# An antibody Fv against a RelE/ParE family toxin

The binder covers a helix near the target's N-terminus, the strand leading into it and part of a neighbouring helix, a surface of hydrophobic patches interspersed with charged, mostly acidic side chains. The target is a RelE/ParE family toxin from a Sphingomonadales type II toxin-antitoxin system.

Target sequence: MLGLRWEADALLQFELLIQFVRDRDERAAEALARRIGDGAERIRHFPESGRPGRVDGTRELIVHPNYLVVYQIVPESIDIIRLLHSRQRYP

Starting Fv: VH: DVQLVESGGGLVQPGGSRKLSCSASGFTFGFNSMHWVRQAPEKGLEWVAYISRYLPAPYYADTVKGRFTISRDDPKNTLFLQMTSLRSEDTAMYYCVRVVIGKNSALLPFWGQGTTLTVSS VL: DIVMTQATSSVPVTPGESVSISCRSSKSLLQSSGINYLYWFLQRPGQSPQLLIYRASNRYSGVPDRFSGSGSGTAFTLTISRLEAEDVGVYYCMQYFILPYTFGAGTKLELK

Predicted starting complex, target first:
């Protein structure tokens, strides 16, 4: 089973998002974090479940109606490279 | 006045178990991600484990996976490292490391004082 | 895993001189954000490591301006101008780009 790793930008994006929600509603923050985290764990078990990403070599998985993760499958691991709001432009 | 103080080290025989603690003062846990890092005299610094309050699973270095368990008790502002099946190569100073988000969203790691674990016959 | 290399293990120094310490990574530490996730720590004798430089070139609060960091991608340098006696110790670079986080072997500055 492939390891799951978070790049620094993605981890920061996740932590900032959860902190923002927590400042307003702690229960909502915990629910959102669980949903995003569970989505990331599903990628570990089913790496090809995301659709092709906007950047070549990446995939996207919608983990919440308002959020998606961008990830890349590399030898021996799955790297989460971005956490984005669904209306956020990228690359 | 932010302080991280590790405890629980000492002498342990190979195959033994030990639980390290890290007490935090000057901040409440919650958002902060926490790490264990160890320093052996001949191997230098090695990251050991990471825990976030919000991610569902902690992360471990391959050298300790399956033997060590990181956990946190947020009401008590305490981080733990439960170690089992200890080996001589686990001998090191163990530091807890707190990562805060500073100005401009910078991730800033702060180290505790360390506690020494010696695994020897 | 990203391998961090500090080629020089020890540098004898004299107060007042300038010294540079190199760090190389086996993979670029530059993310699409433009941030290099390279950190420098100083470990003085008998103490735990302390943060000097974050994100390659930013001095942490309270760090004297004689310390400066530079570099990008896979090659980084810490420069200490007008070195003081209290600057002796071991300097470590660390990548905070991706788990597992990894460190250089350290470069020790010691008085001649």
């Amino acid at each position: 089973m492939l390891g799951l790793r978070w790049e620094a930008d993605a981890l920061l994006q996740f932590e900032l998002l959860i902190q923002f929600v927590r400042d307003r509603d702690e229960r909502a923050a915990e629910a959102l974090a669980r949903r995003i985290g569970d989505g990331a764990e599903r990628i570990r078990h089913f790496p090809e479940s995301g659709r092709p990403g906007r950047v070549d070599g990446t995939r996207e998985l919608i983990v919440h109606p308002n959020y998606l993760v961008v990830y890349q499958i590399v030898p021996e691991s799955i790297d989460i490279i971005r956490l984005l709001h669904s209306r956020q432009r990228y690359p | 006045d932010v302080q991280l103080v590790e405890s629980g080290g000492g002498l342990v025989q190979p195959g033994g178990s030990r639980k390290l603690s890290c007490s935090a003062s000057g901040f409440t846990f919650g958002f902060n991600s926490m790490h264990w890092v160890r320093q052996a005299p001949e191997k230098g610094l090695e990251w050991v484990a990471y825990i976030s309050r919000y991610l569902p699973a902690p992360y471990y270095a391959d050298t300790v996976k399956g033997r060590f368990t990181i956990s946190r008790d947020d009401p008590k502002n305490t981080l733990f490292l439960q170690m089992t099946s200890l080996r001589s190569e686990d001998t090191a100073m163990y530091y807890c490391v707190r990562v805060v988000i500073g100005k401009n969203s910078a991730l800033l790691p702060f180290w505790g004082q360390g506690t020494t674990l010696t695994v020897s016959s | 895993d990203i391998v961090m290399t500090q080629a020089t293990s020890s540098v004898p120094v004299t107060p007042g001189e300038s010294v540079s310490i190199s760090c190389r990574s086996s993979k670029s530490l530059l993310q699409s954000s433009g941030i290099n996730y390279l950190y420098w720590f100083l470990q003085r004798p008998g103490q735990s490591p302390q943060l000097l430089i974050y994100r390659a070139s930013n001095r942490y609060s309270g760090v004297p301006d004689r310390f400066s960091g530079s570099g990008s991608g896979t090659a980084f340098t810490l420069t200490i101008s007008r070195l003081e006696a209290e600057d002796v110790g071991v300097y470590y670079c660390m990548q905070y780009f991706i788990l597992p986080y990894t460190f250089g072997a350290g470069t020790k500055l010691e008085l001649k």

All structures and binding outcomes here come from computer modelling, not measurement. Numbering is sequential along each chain. Each design is compared with the parent sequence, the best one so far.

## Heavy-chain loops and the helical face

What follows from heavy-chain Y54D + I101V, where Tyr54 touches target Phe14, Ile18, Arg22 and Ala33, and Ile101 rests on target Leu12 and Leu16?

Predicted affinity holds steady, and the parent sequence stays. Heavy-chain Asp54 forms a salt bridge with target Arg22, perhaps offsetting the lost Leu16 contact and heavy-chain Arg53's lost salt bridges.

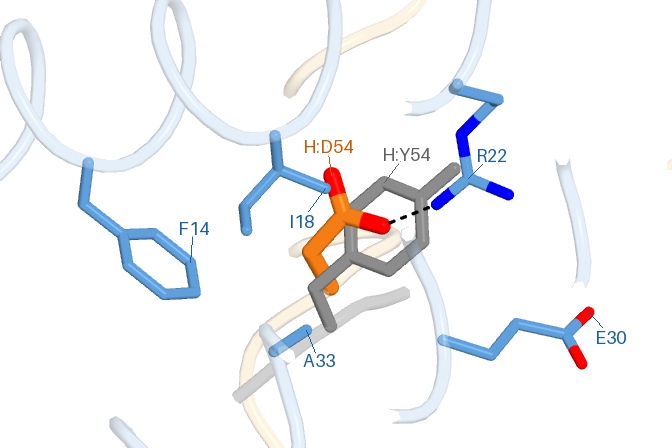
Heavy-chain Y54D near target Phe14, Ile18 and Arg22, with the old side chain gray, the new orange and the target blue. The close-ups each come from a single predicted structure, whose polar contacts are dashed; the description keeps to bonds found in a majority of the models.

## The acidic edge and adjoining surface

Heavy-chain Tyr59 grazes target Leu4 and Trp6, and light-chain Ser33 hydrogen-bonds to target Asp9. How does heavy-chain Y59F + light-chain S33G fare?

The modelled interaction gets weaker. The phenylalanine settles against target Trp6, but glycine has no hydroxyl for Asp9, and light-chain Gln31 loses its bond to that residue's backbone. A looser CDR-L1 may be responsible.

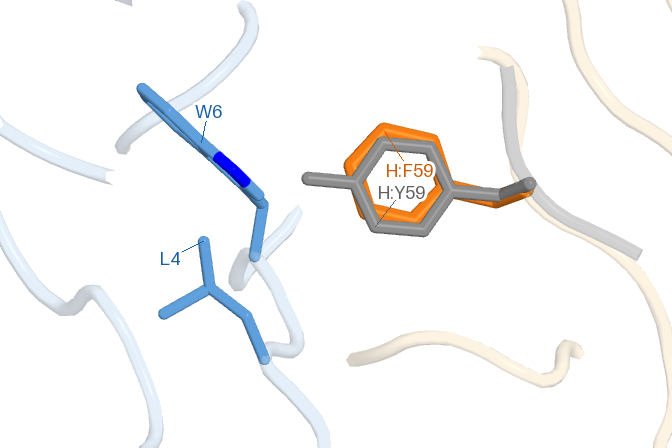
Heavy-chain Y59F beside target Leu4 and Trp6.

What about light-chain Q31Y + S33N, which replaces residues that hydrogen-bond to target Asp9?

Predicted affinity falls sharply. Neither new side chain can be placed reliably, so contacts cannot explain the drop.

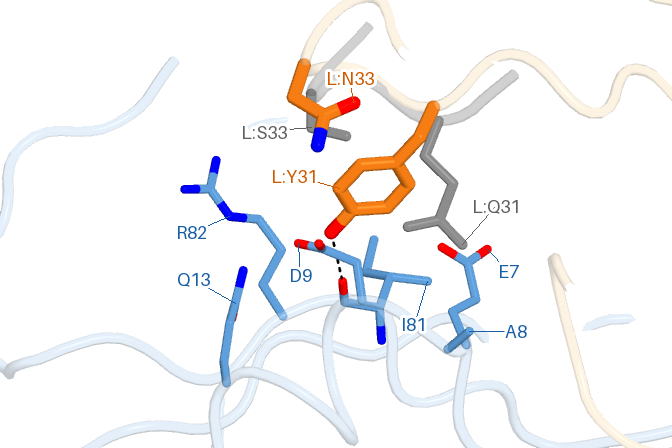
Light-chain Q31Y + S33N near target Glu7, Asp9 and Arg82.

Heavy-chain Ile101 lies on target Leu12 and Leu16, while light-chain Leu99 skims target Arg5 and Trp6, and light-chain Tyr101 skims target Leu11. What does heavy-chain I101V + light-chain L99S + light-chain Y101T do?

This design is a poorer predicted binder. Valine again misses target Leu16. Since an earlier design tolerates that swap, the smaller, polar CDR-L3 residues may contribute, perhaps by supporting their loop less well.

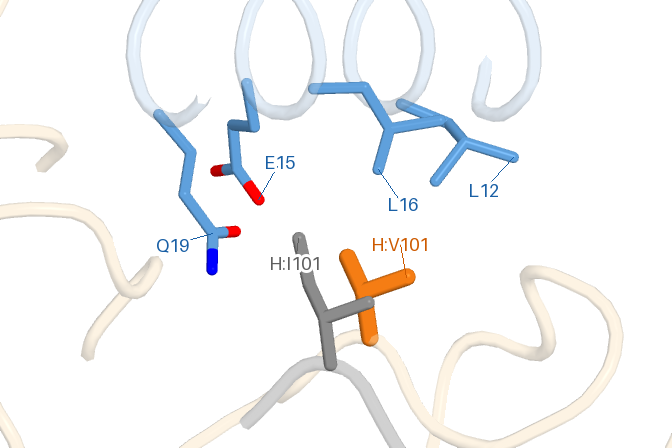
Heavy-chain I101V beside target Leu12 and Leu16.

Heavy-chain Leu107 contacts target Leu12, and light-chain Tyr37 lies against target Ala8 and hydrogen-bonds to Asp9. What comes of heavy-chain L107Y + light-chain Y37W?

The pair is expected to enhance affinity and is carried forward. Tryptophan keeps the Ala8 contact and Asp9 bond while reaching Leu12, which heavy-chain Tyr107 leaves. The broader ring plausibly suits this hydrophobic patch, though a new bond from heavy-chain Ser33 to target Glu15 may also help.

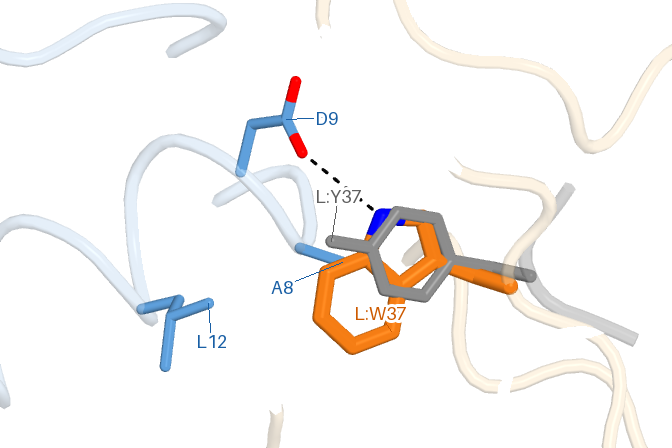
Light-chain Y37W with target Ala8, Asp9 and Leu12.

## The neighbouring helix and the leading strand

Heavy-chain Arg53 forms a salt bridge with target Glu30; light-chain Ser32 brushes target Asp9 and Arg82, and light-chain Pro100 brushes target Arg5. How does heavy-chain R53Y + light-chain S32H + light-chain P100G compare?

Predicted affinity rises, making this the parent sequence. The tyrosine hydrogen-bonds to Glu30, and light-chain Leu99 gains packing and a backbone-to-backbone bond with target Trp6. Glycine may let CDR-L3 settle against the strand, but no swap is tested alone.

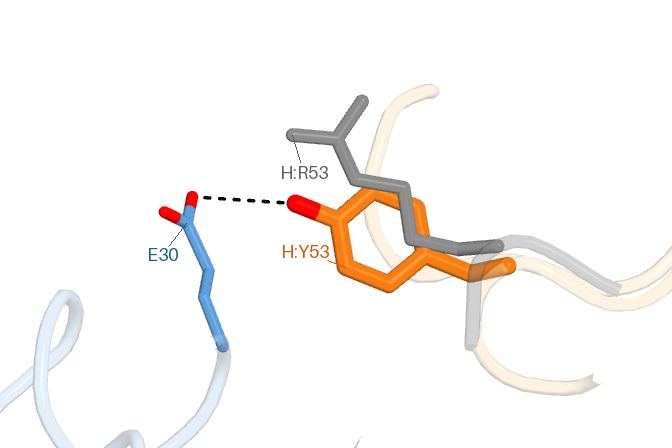
Heavy-chain R53Y beside target Glu30.

Heavy-chain Leu55 contacts target Trp6 and Phe14, light-chain Trp37 meets target Ala8, Asp9 and Leu12, and light-chain Leu99 meets target Trp6 and Leu11. What happens with heavy-chain L55M + light-chain W37I + light-chain L99V?

The modelled interaction gets much weaker. Methionine adds target Leu11, but isoleucine and valine scarcely reach the target, and the backbone bond to Trp6 disappears. These light-chain losses probably dominate.

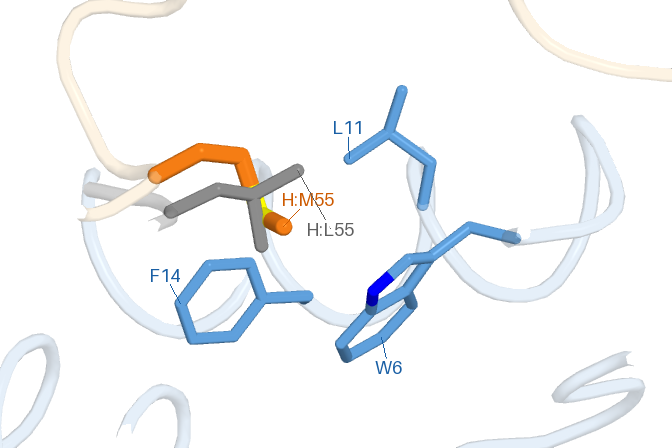
Heavy-chain L55M among target Trp6, Leu11 and Phe14.

## Charged residues around the central helix

Heavy-chain Phe31 leans on target Arg22, and light-chain Gln31 hydrogen-bonds to target Glu7 and Asp9. Where does heavy-chain F31W + light-chain Q31K lead?

Predicted affinity is about the same, and neither swap is kept. Tryptophan adds target Ala29 and Glu30, and lysine pairs with Glu7. Light-chain Ser33 and Trp37 lose their Asp9 bonds, possibly cancelling those gains.

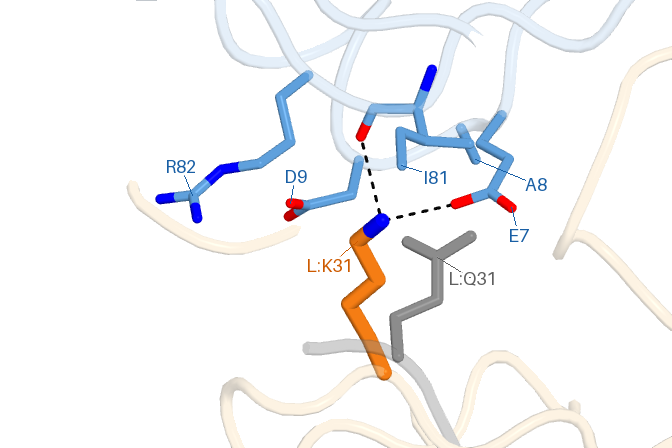
Light-chain Q31K near target Glu7, Asp9 and Ile81.

What is the effect of heavy-chain S33N + A106G, at positions that only graze target Glu15 and Leu12, respectively?

The modelled interaction hardly changes, so the parent sequence stands. Asparagine hydrogen-bonds to Glu15, perhaps balanced by packing lost elsewhere at target Leu12 and Trp6.

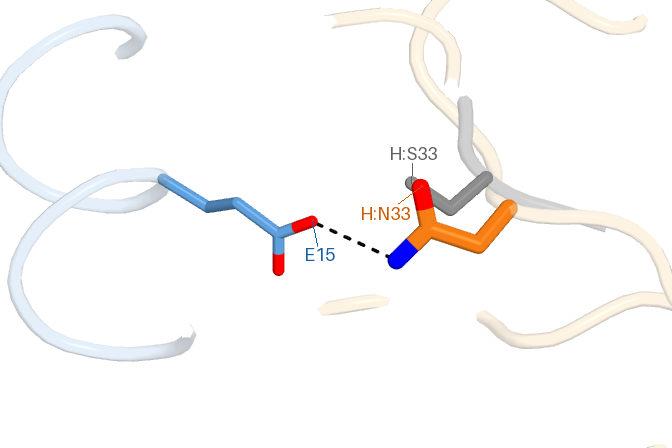
Heavy-chain S33N beside target Glu15.

Heavy-chain Ser33 skims target Glu15, heavy-chain Tyr50 hydrogen-bonds to it, and heavy-chain Tyr59 bonds to target Leu4's backbone. What does S33R + Y50E + Y59F yield?

It yields a comparable predicted binder, which is not kept. Arginine forms a salt bridge with Glu15, the new glutamate makes no lasting contact, and phenylalanine rests on target Gly3 and Arg5. One partner for Glu15 seems simply to replace another.

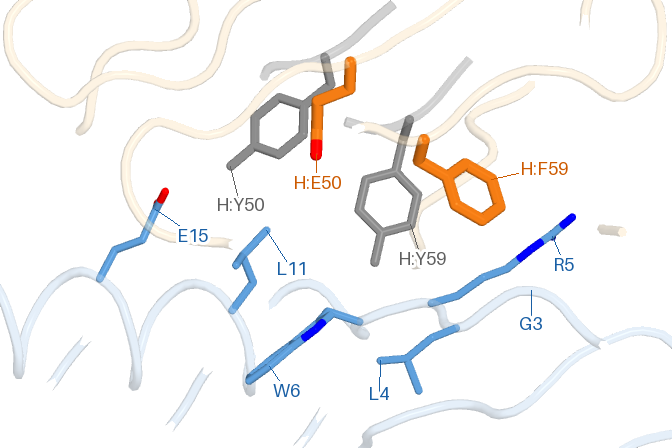
Heavy-chain Y59F + Y50E near target Leu4, Arg5 and Glu15.

## The hydrophobic centre and its rim

Heavy-chain Pro56 sits against target Gly37 and Glu41, and light-chain Ile98 against target Arg5, Glu7 and Asp79. How does heavy-chain P56L + light-chain I98V turn out?

These swaps are expected to reduce affinity. The new leucine takes over target Trp6 and Phe14 from heavy-chain Leu55, and valine falls short of Asp79. Either the rearranged CDR-H2 or the shorter side chain could be the cause.

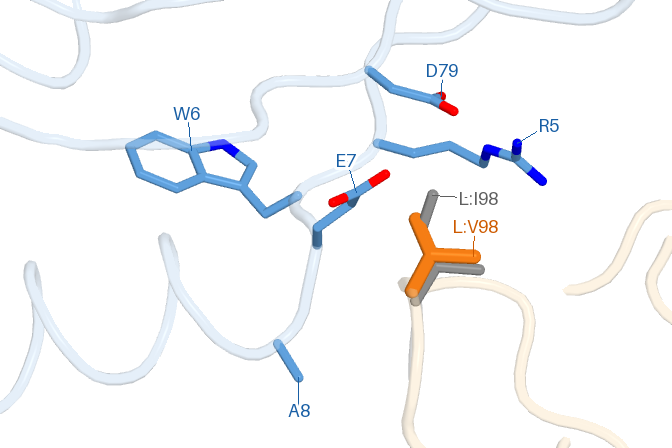
Light-chain I98V near target Arg5, Glu7 and Asp79.

With heavy-chain Phe31 on target Arg22 and heavy-chain Asn104 just brushing target Leu12, what does F31W + N104Y bring?

Predicted affinity stays level, and the parent sequence remains. Tryptophan spreads onto target Ile18, Glu26, Ala29 and Glu30, while tyrosine stays peripheral. Extra contact along this rim apparently adds little.

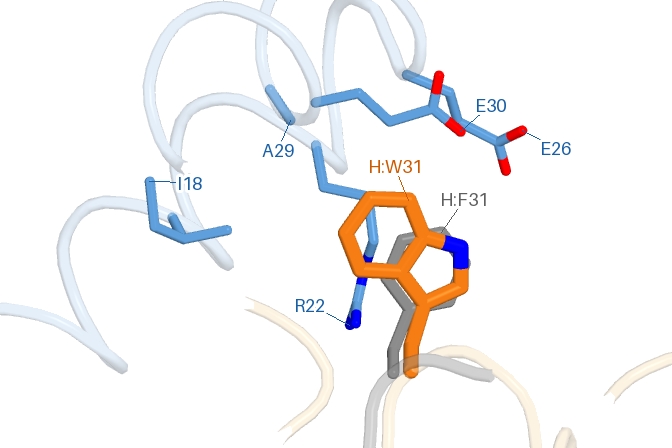
Heavy-chain F31W near target Ile18, Arg22 and Glu30.

Heavy-chain Tyr53 bonds to target Glu30, heavy-chain Gly102 grazes target Leu16, and light-chain Ser33 bonds to target Asp9. What about heavy-chain Y53W + heavy-chain G102R + light-chain S33G?

Predicted affinity falls. Tryptophan trades the Glu30 bond for packing against target Ile18 and Arg22, and neither arginine nor glycine holds a contact. Both designs containing S33G lose ground, which suggests, without proving, that glycine suits that position poorly.

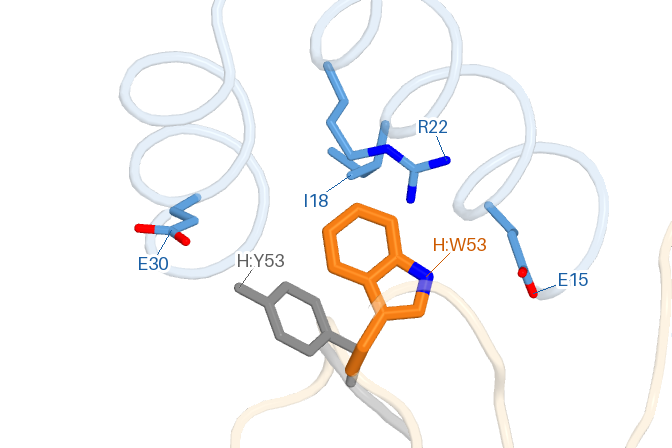
Heavy-chain Y53W near target Ile18, Arg22 and Glu30.

Heavy-chain Tyr54 covers target Phe14, Ile18 and Ala33, while light-chain Tyr96 hardly reaches target Ala8. How does heavy-chain Y54A + light-chain Y96E do?

Expected affinity is essentially unchanged, and the swaps are dropped. Alanine still meets Phe14 and Ile18, and new heavy-chain hydrogen bonds to target Glu15 and Arg22 may compensate for the missing ring.

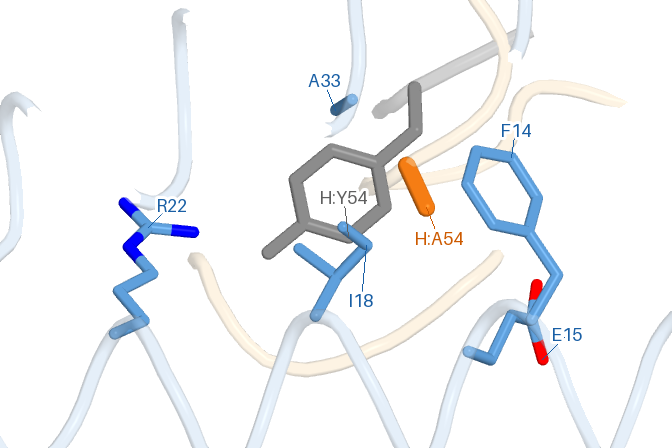
Heavy-chain Y54A near target Phe14, Ile18 and Ala33.

What results from heavy-chain F31I + P56D + I101Y, where Phe31 touches target Arg22, Pro56 touches target Gly37 and Glu41, and Ile101 touches target Leu12, Glu15 and Leu16?

The result is a poorer predicted binder. Isoleucine keeps Arg22, but aspartate lands near target Asp38, and tyrosine leaves both leucines to lie on target Glu15 and Gln19. Charge repulsion and lost hydrophobic packing are both plausible causes.

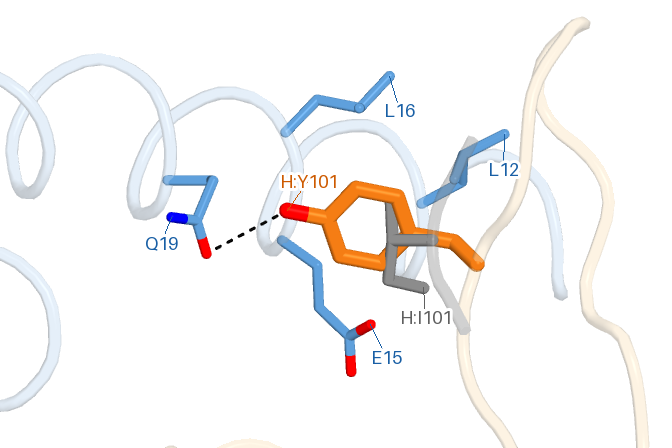
Heavy-chain I101Y near target Leu12, Glu15, Leu16 and Gln19.

Heavy-chain Tyr54 rests on target Phe14, Ile18 and Ala33, and light-chain Gln31 bonds to target Glu7 and Asp9. What follows from heavy-chain Y54F + light-chain Q31E?

The modelled interaction gets stronger, and both swaps are kept. Phenylalanine nestles among target Leu11, Phe14, Glu15 and Ile18, and heavy-chain Tyr53 now hydrogen-bonds to target Glu15 and Gln19. This CDR-H2 fit may outweigh the apparent costs: glutamate sits near the like charge of Asp9, which loses its bonds to light-chain Ser33 and Trp37.

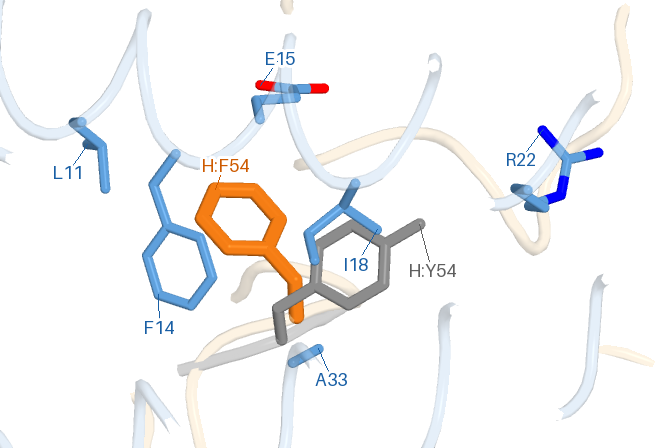
Heavy-chain Y54F among target Leu11, Phe14, Glu15 and Ile18.

## The whole interface

That design is the best overall and a far better predicted binder than the start. It carries heavy-chain R53Y + Y54F + L107Y and light-chain Q31E + S32H + Y37W + P100G.

Final Fv: VH: DVQLVESGGGLVQPGGSRKLSCSASGFTFGFNSMHWVRQAPEKGLEWVAYISYFLPAPYYADTVKGRFTISRDDPKNTLFLQMTSLRSEDTAMYYCVRVVIGKNSAYLPFWGQGTTLTVSS VL: DIVMTQATSSVPVTPGESVSISCRSSKSLLEHSGINWLYWFLQRPGQSPQLLIYRASNRYSGVPDRFSGSGSGTAFTLTISRLEAEDVGVYYCMQYFILGYTFGAGTKLELK

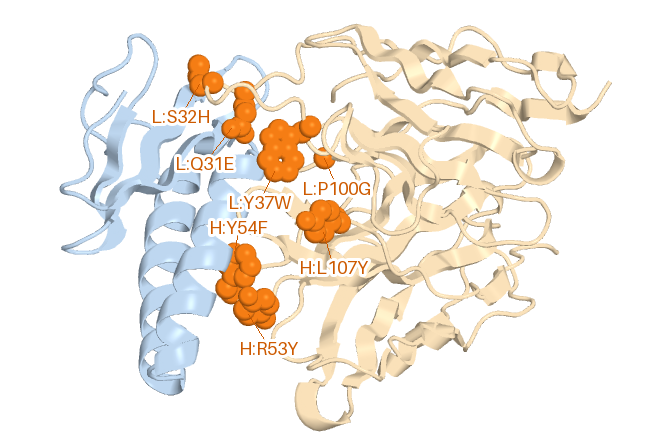
The final complex, with the target pale blue, the binder pale orange and side chains that differ from the start as orange spheres.

The predictions favor hydrophobic cover for the central helix: heavy-chain Phe54 and Leu55 around target Leu11 and Phe14, and heavy-chain Ile101 over target Leu12 and Leu16. Heavy-chain position 54 also tolerates smaller residues. Alongside, the favored design has heavy-chain Tyr53 for hydrogen bonding and compact heavy-chain Pro56 against target Gly37.

Around the leading strand, the predictions favor a large aromatic at light-chain 37, isoleucine at light-chain 98, and backbone bonds from light-chain Phe97 and Leu99 to target Ala8 and Trp6. They disfavor designs with smaller side chains at light-chain 37, 98 or 99, glycine at light-chain 33, light-chain Q31Y + S33N, or leucine or aspartate at heavy-chain 56. Added salt bridges and extra bulk at heavy-chain 31 bring no clear predicted gain. Because every design combines swaps, each single-position preference remains an inference.